# Editing a minibinder against a putative 3-methyladenine DNA glycosylase

The target is a bacterial putative 3-methyladenine DNA glycosylase.

Target sequence: MRKILGKDFFKEKTLDIAQSLLGKYLVSSIGGKVIAEKITEVEAYVGEHDLASHSSKGKTVRTEVMFGEAGILYIYLVYGMYWMLNVVTEKKGSATAVLIRSTEHFKGPGVLTRELKITGKLNNKTASRKNGLWFEDREEKILLKDIKRTPRIGVSYAGPIWSKKKYRFLIKK

Starting binder sequence: MKEEADKIIKQAIKVIKEAEEVLKNNPSKETVHEVFKKLEFLEVAIQEFLEANGHGNPVLKILKKLLKQYKKKVKKLLQ

Predicted starting complex, target first:
């Protein structure tokens, strides 16, 4: 019925994980209340060659988390405003991740993290029930025809090639 | 929600001032690029906030328009 997605799920190829996360559930017990939200929009960041990825600057204190194990949360504060939730993917050292942008009831990555009380306290922690933030497969299938792929939002700084990659995945309305 | 809107407004005004300084002084390309990224981020953040919370905040609508205009101008410095 409900299956917790572990390290093995996140060790696959990042683009496949991004697509597969649509219809999966992001579950939070942060703040004491358990909230489960169906993931409806994600973005893939595919390593150091991806000029839209933080990892394109190589390993820094901030990006070190991306070079870690699959299933590790990479959570950073942007301009003092929004926590951005990513999950690290592929084998250690790949520096690849998926950004969770929206769920069924919480549209936009900043709204999402605010409503689920996600902060930098979980940065570099495994996505797990123990840590209070994890992913579940609840047997909801999203058909390929219902998935839309577009360029990622807000990455025009990445230049003409990487800003146009269709690495944003969302469920069609 | 109101507190978040005020935070967005405050940050948007701050970044617009940074954009004005960049347009006036044309500093290093790295500095210009960072301001461009901030402008783009805030334009998107306002759009997503308005979609999530309704579109009755006229200050946010005005700031979104200004951010888009400044983003265009700052982009020219990167060409």
């Amino acid at each position: 019925m409900r299956k917790i997605l572990g390290k093995d799920f996140f060790k696959e190829k990042t683009l496949d994980i991004a697509q597969s996360l649509l219809g999966k559930y992001l579950v939070s017990s942060i703040g004491g209340k358990v909230i489960a939200e169906k993931i409806t929009e994600v973005e893939a960041y595919v390593g150091e060659h991806d000029l839209a990825s933080h990892s394109s600057k190589g390993k820094t204190v901030r990006t070190e988390v991306m070079f870690g194990e699959a299933g590790i949360l990479y959570i950073y504060l942007v301009y003092g405003m929004y926590w951005m939730l990513n999950v690290v993917t592929e084998k250690k050292g790949s520096a690849t991740a998926v950004l969770i942008r929206s769920t069924e009831h919480f549209k936009g990555p900043g709204v999402l993290t605010r409503e689920l009380k996600i902060t930098g306290k979980l940065n570099n922690k495994t996505a797990s029930r123990k840590n209070g933030l994890w992913f579940e497969d609840r047997e909801e299938k999203i058909l390929l025809k219902d998935i839309k792929r577009t360029p990622r939002i807000g990455v025009s700084y990445a230049g003409p090639i990487w800003s146009k990659k269709k690495y944003r995945f969302l469920i069609k309305k | 929600m109101k507190e978040e809107a005020d935070k967005i407004i405050k940050q948007a005004i701050k970044v617009i001032k940074e954009a004005e300084e960049v347009l006036k002084n044309n500093p290093s390309k790295e500095t210009v690029h960072e301001v461009f990224k901030k402008l783009e981020f805030l334009e998107v953040a306002i759009q997503e906030f308005l979609e999530a919370n309704g579109h009755g905040n006229p200050v946010l609508k005005i700031l979104k328009k200004l951010l888009k205009q400044y983003k265009k101008k700052v982009k020219k410095l990167l060409q």

Every structure and outcome here is a computed prediction, and none rests on measurement.

## Step 1: K to R at position 38

K38, in the binder's second helix, rests against target Y79. Set against the parent sequence (the best design so far), the variant is predicted to be a roughly equivalent binder. R38 keeps the Y79 contact, so one long, positive side chain seems able to replace another, though binder E4 stops packing against target R114. K38 stays.

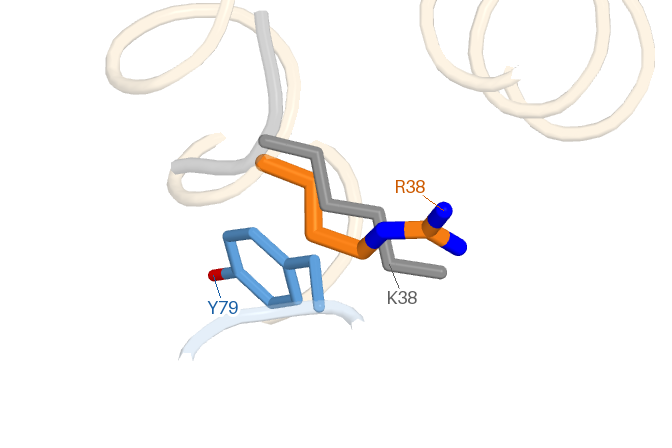
K to R at position 38 beside target Y79, with the old side chain gray, the new one orange and target residues blue. These views use one predicted model apiece and draw its polar contacts as dashes; only those that persist from model to model count as bonds in the text.

## Step 2: Q to M at position 11

Q11, in the binder's first helix, lies against target M81. The modelled complex binds about as tightly as the parent's. M11 makes the same contact, suggesting that greater hydrophobicity adds little here. Q11 stays.

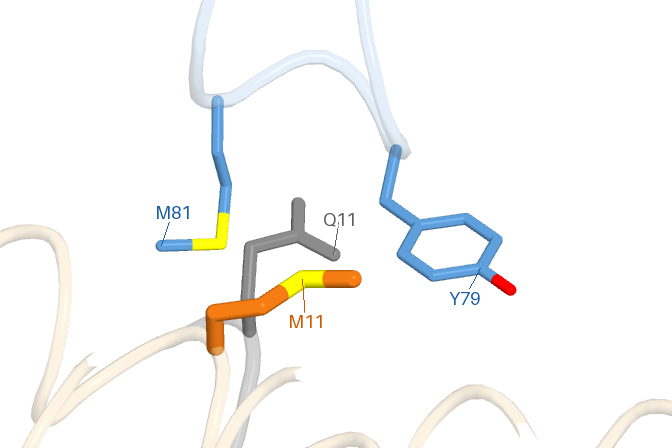
Q to M at position 11, with target Y79 and M81.

## Step 3: M to R at position 1

M1, in the loop that opens the binder, only grazes target R114 and E115. Predicted affinity is essentially maintained. R1 finds no lasting partner, and binder E4 loses its packing against R114. The terminus probably contributes little, and the edit is dropped.

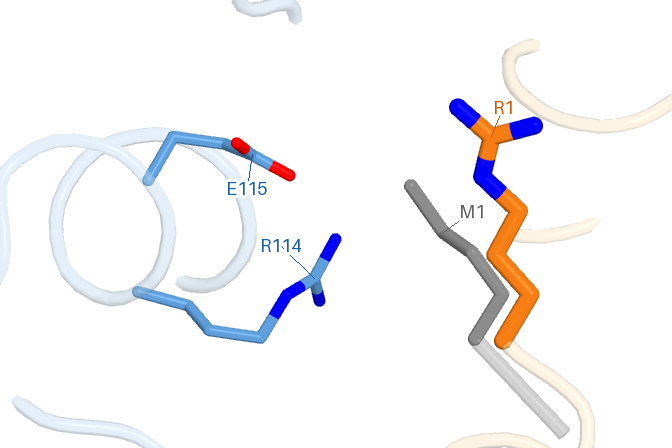
M to R at position 1, with target R114 and E115.

## Step 4: K to V at position 38

This edit shortens the binder side chain that meets target Y79. The variant is predicted to be a far weaker binder than the parent sequence. It cannot be placed reliably on the target, so its contacts are unknown. Since K and R both serve, the site may need reach or positive charge; valine has neither and also suits helices poorly. K38 stays.

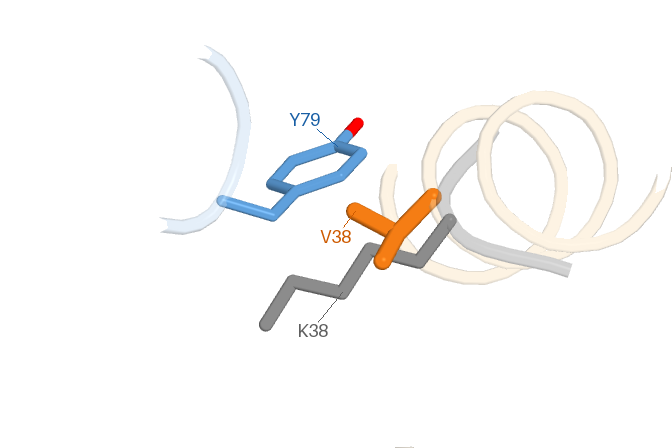
K to V at position 38 near target Y79, with the variant laid onto the earlier design's pose.

## Step 5: E to R at position 40

E40, in the binder's second helix, sits against target G154 and S156 and hydrogen-bonds to both the backbone and side chain of S156. The complex is expected to bind far less tightly than the parent's. No dependable binding arrangement emerges. A carboxylate accepts hydrogen bonds, whereas the bulkier arginine donates them, so the edit likely removes an anchor. E40 stays.

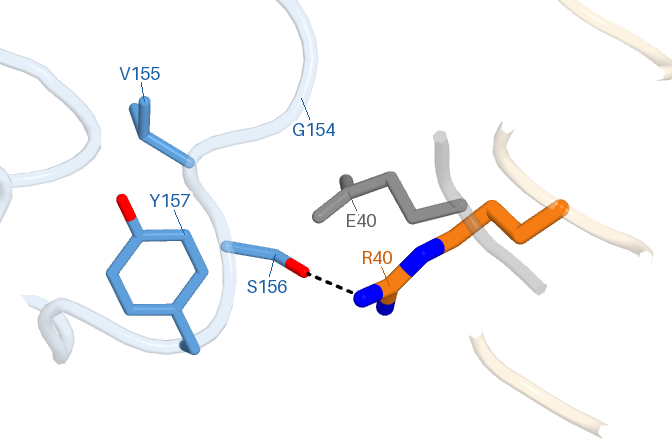
E to R at position 40, with target G154, V155, S156 and Y157.

## Step 6: K to M at position 7

K7, in the binder's first helix, touches target M81. Predicted affinity improves. M7 keeps that contact and also reaches target Y82. A flexible, uncharged side chain plausibly suits this methionine and aromatic surface better than lysine does. The variant becomes the parent sequence.

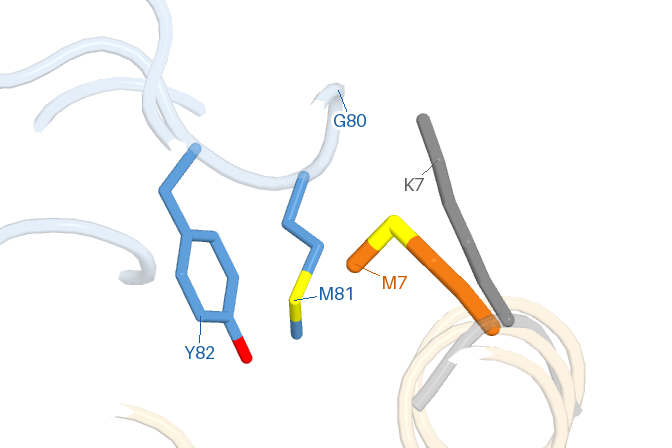
K to M at position 7, with target G80, M81 and Y82.

## Step 7: K to Y at position 37

K37, in the binder's second helix, leans on target Y157 and lies near the like charge of target K57. Against the parent sequence, the variant is a far weaker binder in the prediction. Y37 touches target Y79 and Y157, and binder K38 gains a backbone hydrogen bond with Y79, while binder M7 loses target Y82. These contacts do not explain so large a drop, though the ring may shift how the binder sits. K37 stays.

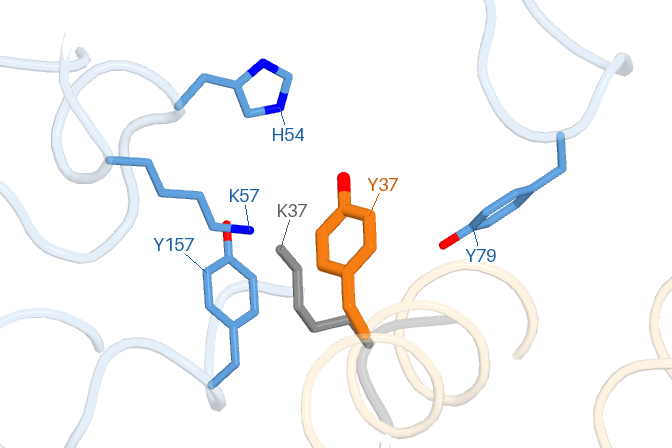
K to Y at position 37, with target H54, K57, Y79 and Y157.

## Step 8: A to V at position 45

A45, in the binder's second helix, just brushes target Y82. The computed complex binds about as tightly as the parent's. V45 settles against Y82, but binder I8 loses target M81, so gain and loss may cancel. A45 stays.

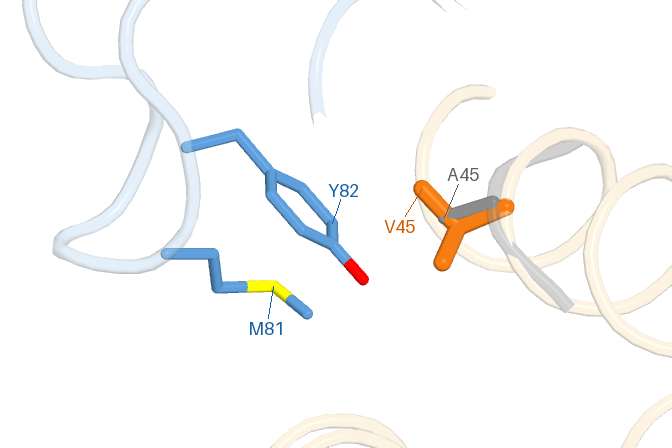
A to V at position 45, with target M81 and Y82.

## Step 9: M to R at position 7

Binder M7 lies against target M81 and Y82. Predicted affinity worsens. R7 loses both contacts and brings its positive charge near target R114. Methionine outranks both lysine and arginine here, which suggests a preference for a nonpolar side chain. M7 stays.

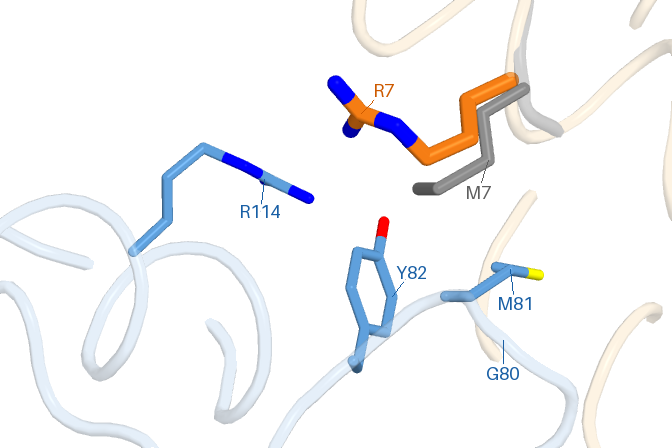
M to R at position 7, with target G80, M81, Y82 and R114.

## Step 10: E to K at position 48

E48, in the binder's second helix, forms a salt bridge with R101 on a target strand. The variant is expected to be a far weaker binder than the parent sequence. Its position on the target becomes uncertain, probably because reversing the charge turns attraction to R101 into repulsion. E48 stays.

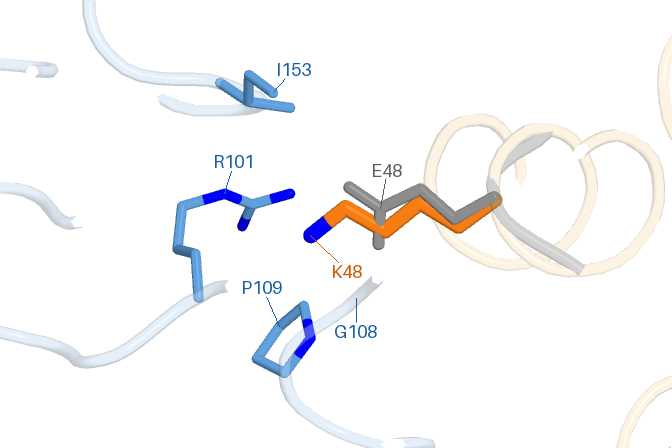
E to K at position 48, laid onto the earlier design's pose, with target R101, G108, P109 and I153.

## Step 11: E to Q at position 18

E18, in the binder's first helix, has no persistent contact with the target. The modelled complex binds about as tightly as the parent's. Q18 is equally detached, so removing this charge appears to matter little. E18 stays.

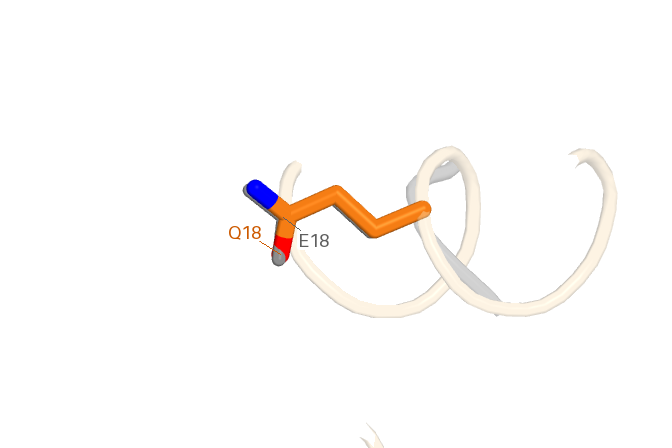
E to Q at position 18, with no target residue close enough to be drawn.

## Step 12: A to R at position 52

A52, late in the binder's second helix, makes only glancing contact with target K107. Predicted affinity improves. R52 lies against V111 on a target helix. No salt bridge appears, so the benefit likely comes from a long side chain covering surface that alanine cannot reach. The variant, which also carries M7, becomes the parent sequence.

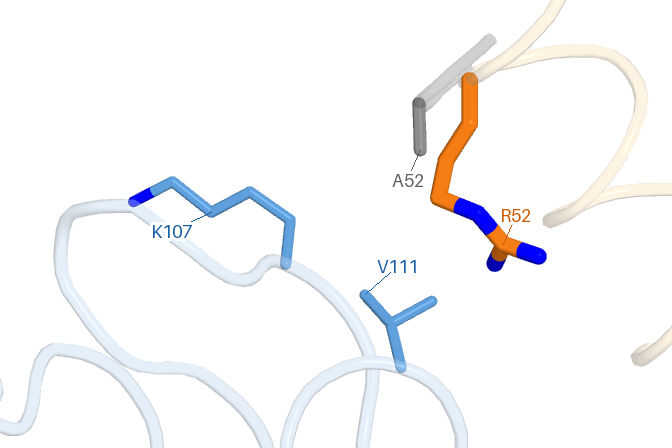
A to R at position 52, with target K107 and V111.

## Step 13: K to E at position 37

Binder K37 still meets target Y157, close to the positive target K57. The variant is predicted to be a weaker binder than the parent sequence. E37 keeps Y157 and removes the like-charge pairing, yet forms no salt bridge with K57. The contacts leave the loss unexplained. With tyrosine also faring worse, lysine may have another role, perhaps offsetting the binder's nearby E34 and E40. K37 stays.

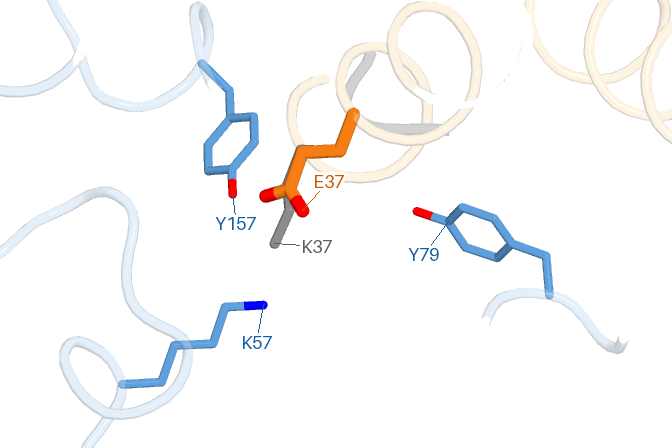
K to E at position 37, with target K57, Y79 and Y157.

## Step 14: A to V at position 45

This edit returns on the parent sequence carrying R52, where A45 still only skims target Y82. The complex is expected to bind about as tightly as the parent's. V45 again gains Y82, and this time binder F41 loses target M81. Extra bulk seems to trade one contact for another. A45 stays.

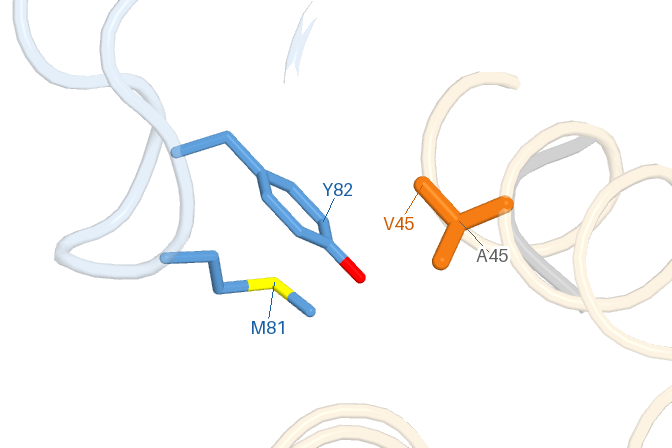
A to V at position 45, with target M81 and Y82.

## Step 15: F to Y at position 36

F36, in the binder's second helix, rests against target Y157. Predicted affinity is essentially maintained. Y36 keeps that contact and adds a hydrogen bond to target S156, which may only repay the cost of taking the hydroxyl out of water. F36 stays.

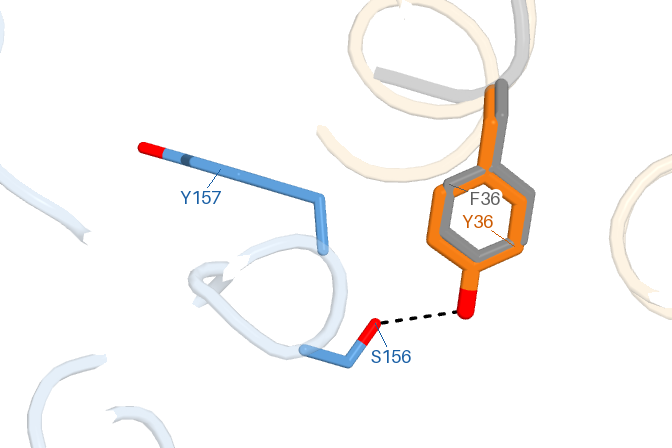
F to Y at position 36, with target S156 and Y157.

## The final design

The best design carries K to M at position 7 and A to R at position 52. It is predicted to bind far more strongly than the starting binder, with a confidently modelled interface.

Final binder sequence: MKEEADMIIKQAIKVIKEAEEVLKNNPSKETVHEVFKKLEFLEVAIQEFLERNGHGNPVLKILKKLLKQYKKKVKKLLQ

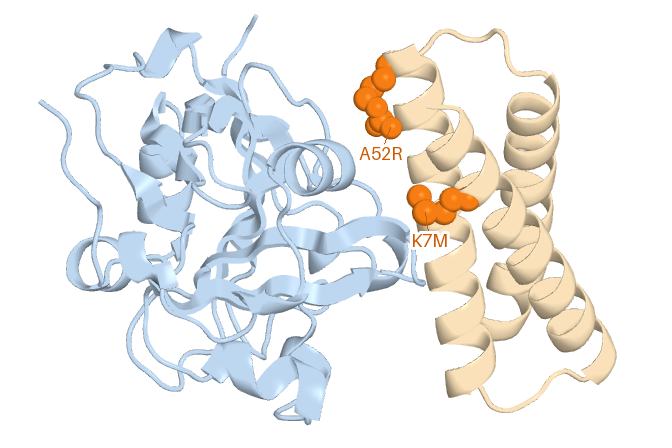
The final complex, with the target pale blue, the binder pale orange and side chains that differ from the start as orange spheres.

## What this target wants from a binder

The predictions favor two acidic anchors on the binder's second helix: E40, hydrogen-bonded to target S156, and E48, paired with target R101. They also favor a long, positive side chain at 38 against target Y79, lysine at 37 beside target Y157, methionine at 7 on target M81 and Y82, and arginine at 52 reaching target V111. Either F or Y serves at 36.

Other modelled contacts go untested by edits. Binder F41 spans target V78, Y79, M81 and Y82, with binder I8 and L42 also on M81. Binder H33 meets target Y157, binder V44 meets target I153, and binder E4 and E34 pair with target R114 and K57, respectively.

The predictions argue against positive charge at binder positions 7, 40 and 48, valine at 38, and tyrosine or glutamate at 37. The edits tried at 1, 11, 18 and 45 make little difference, and an added contact does not by itself mean tighter predicted binding.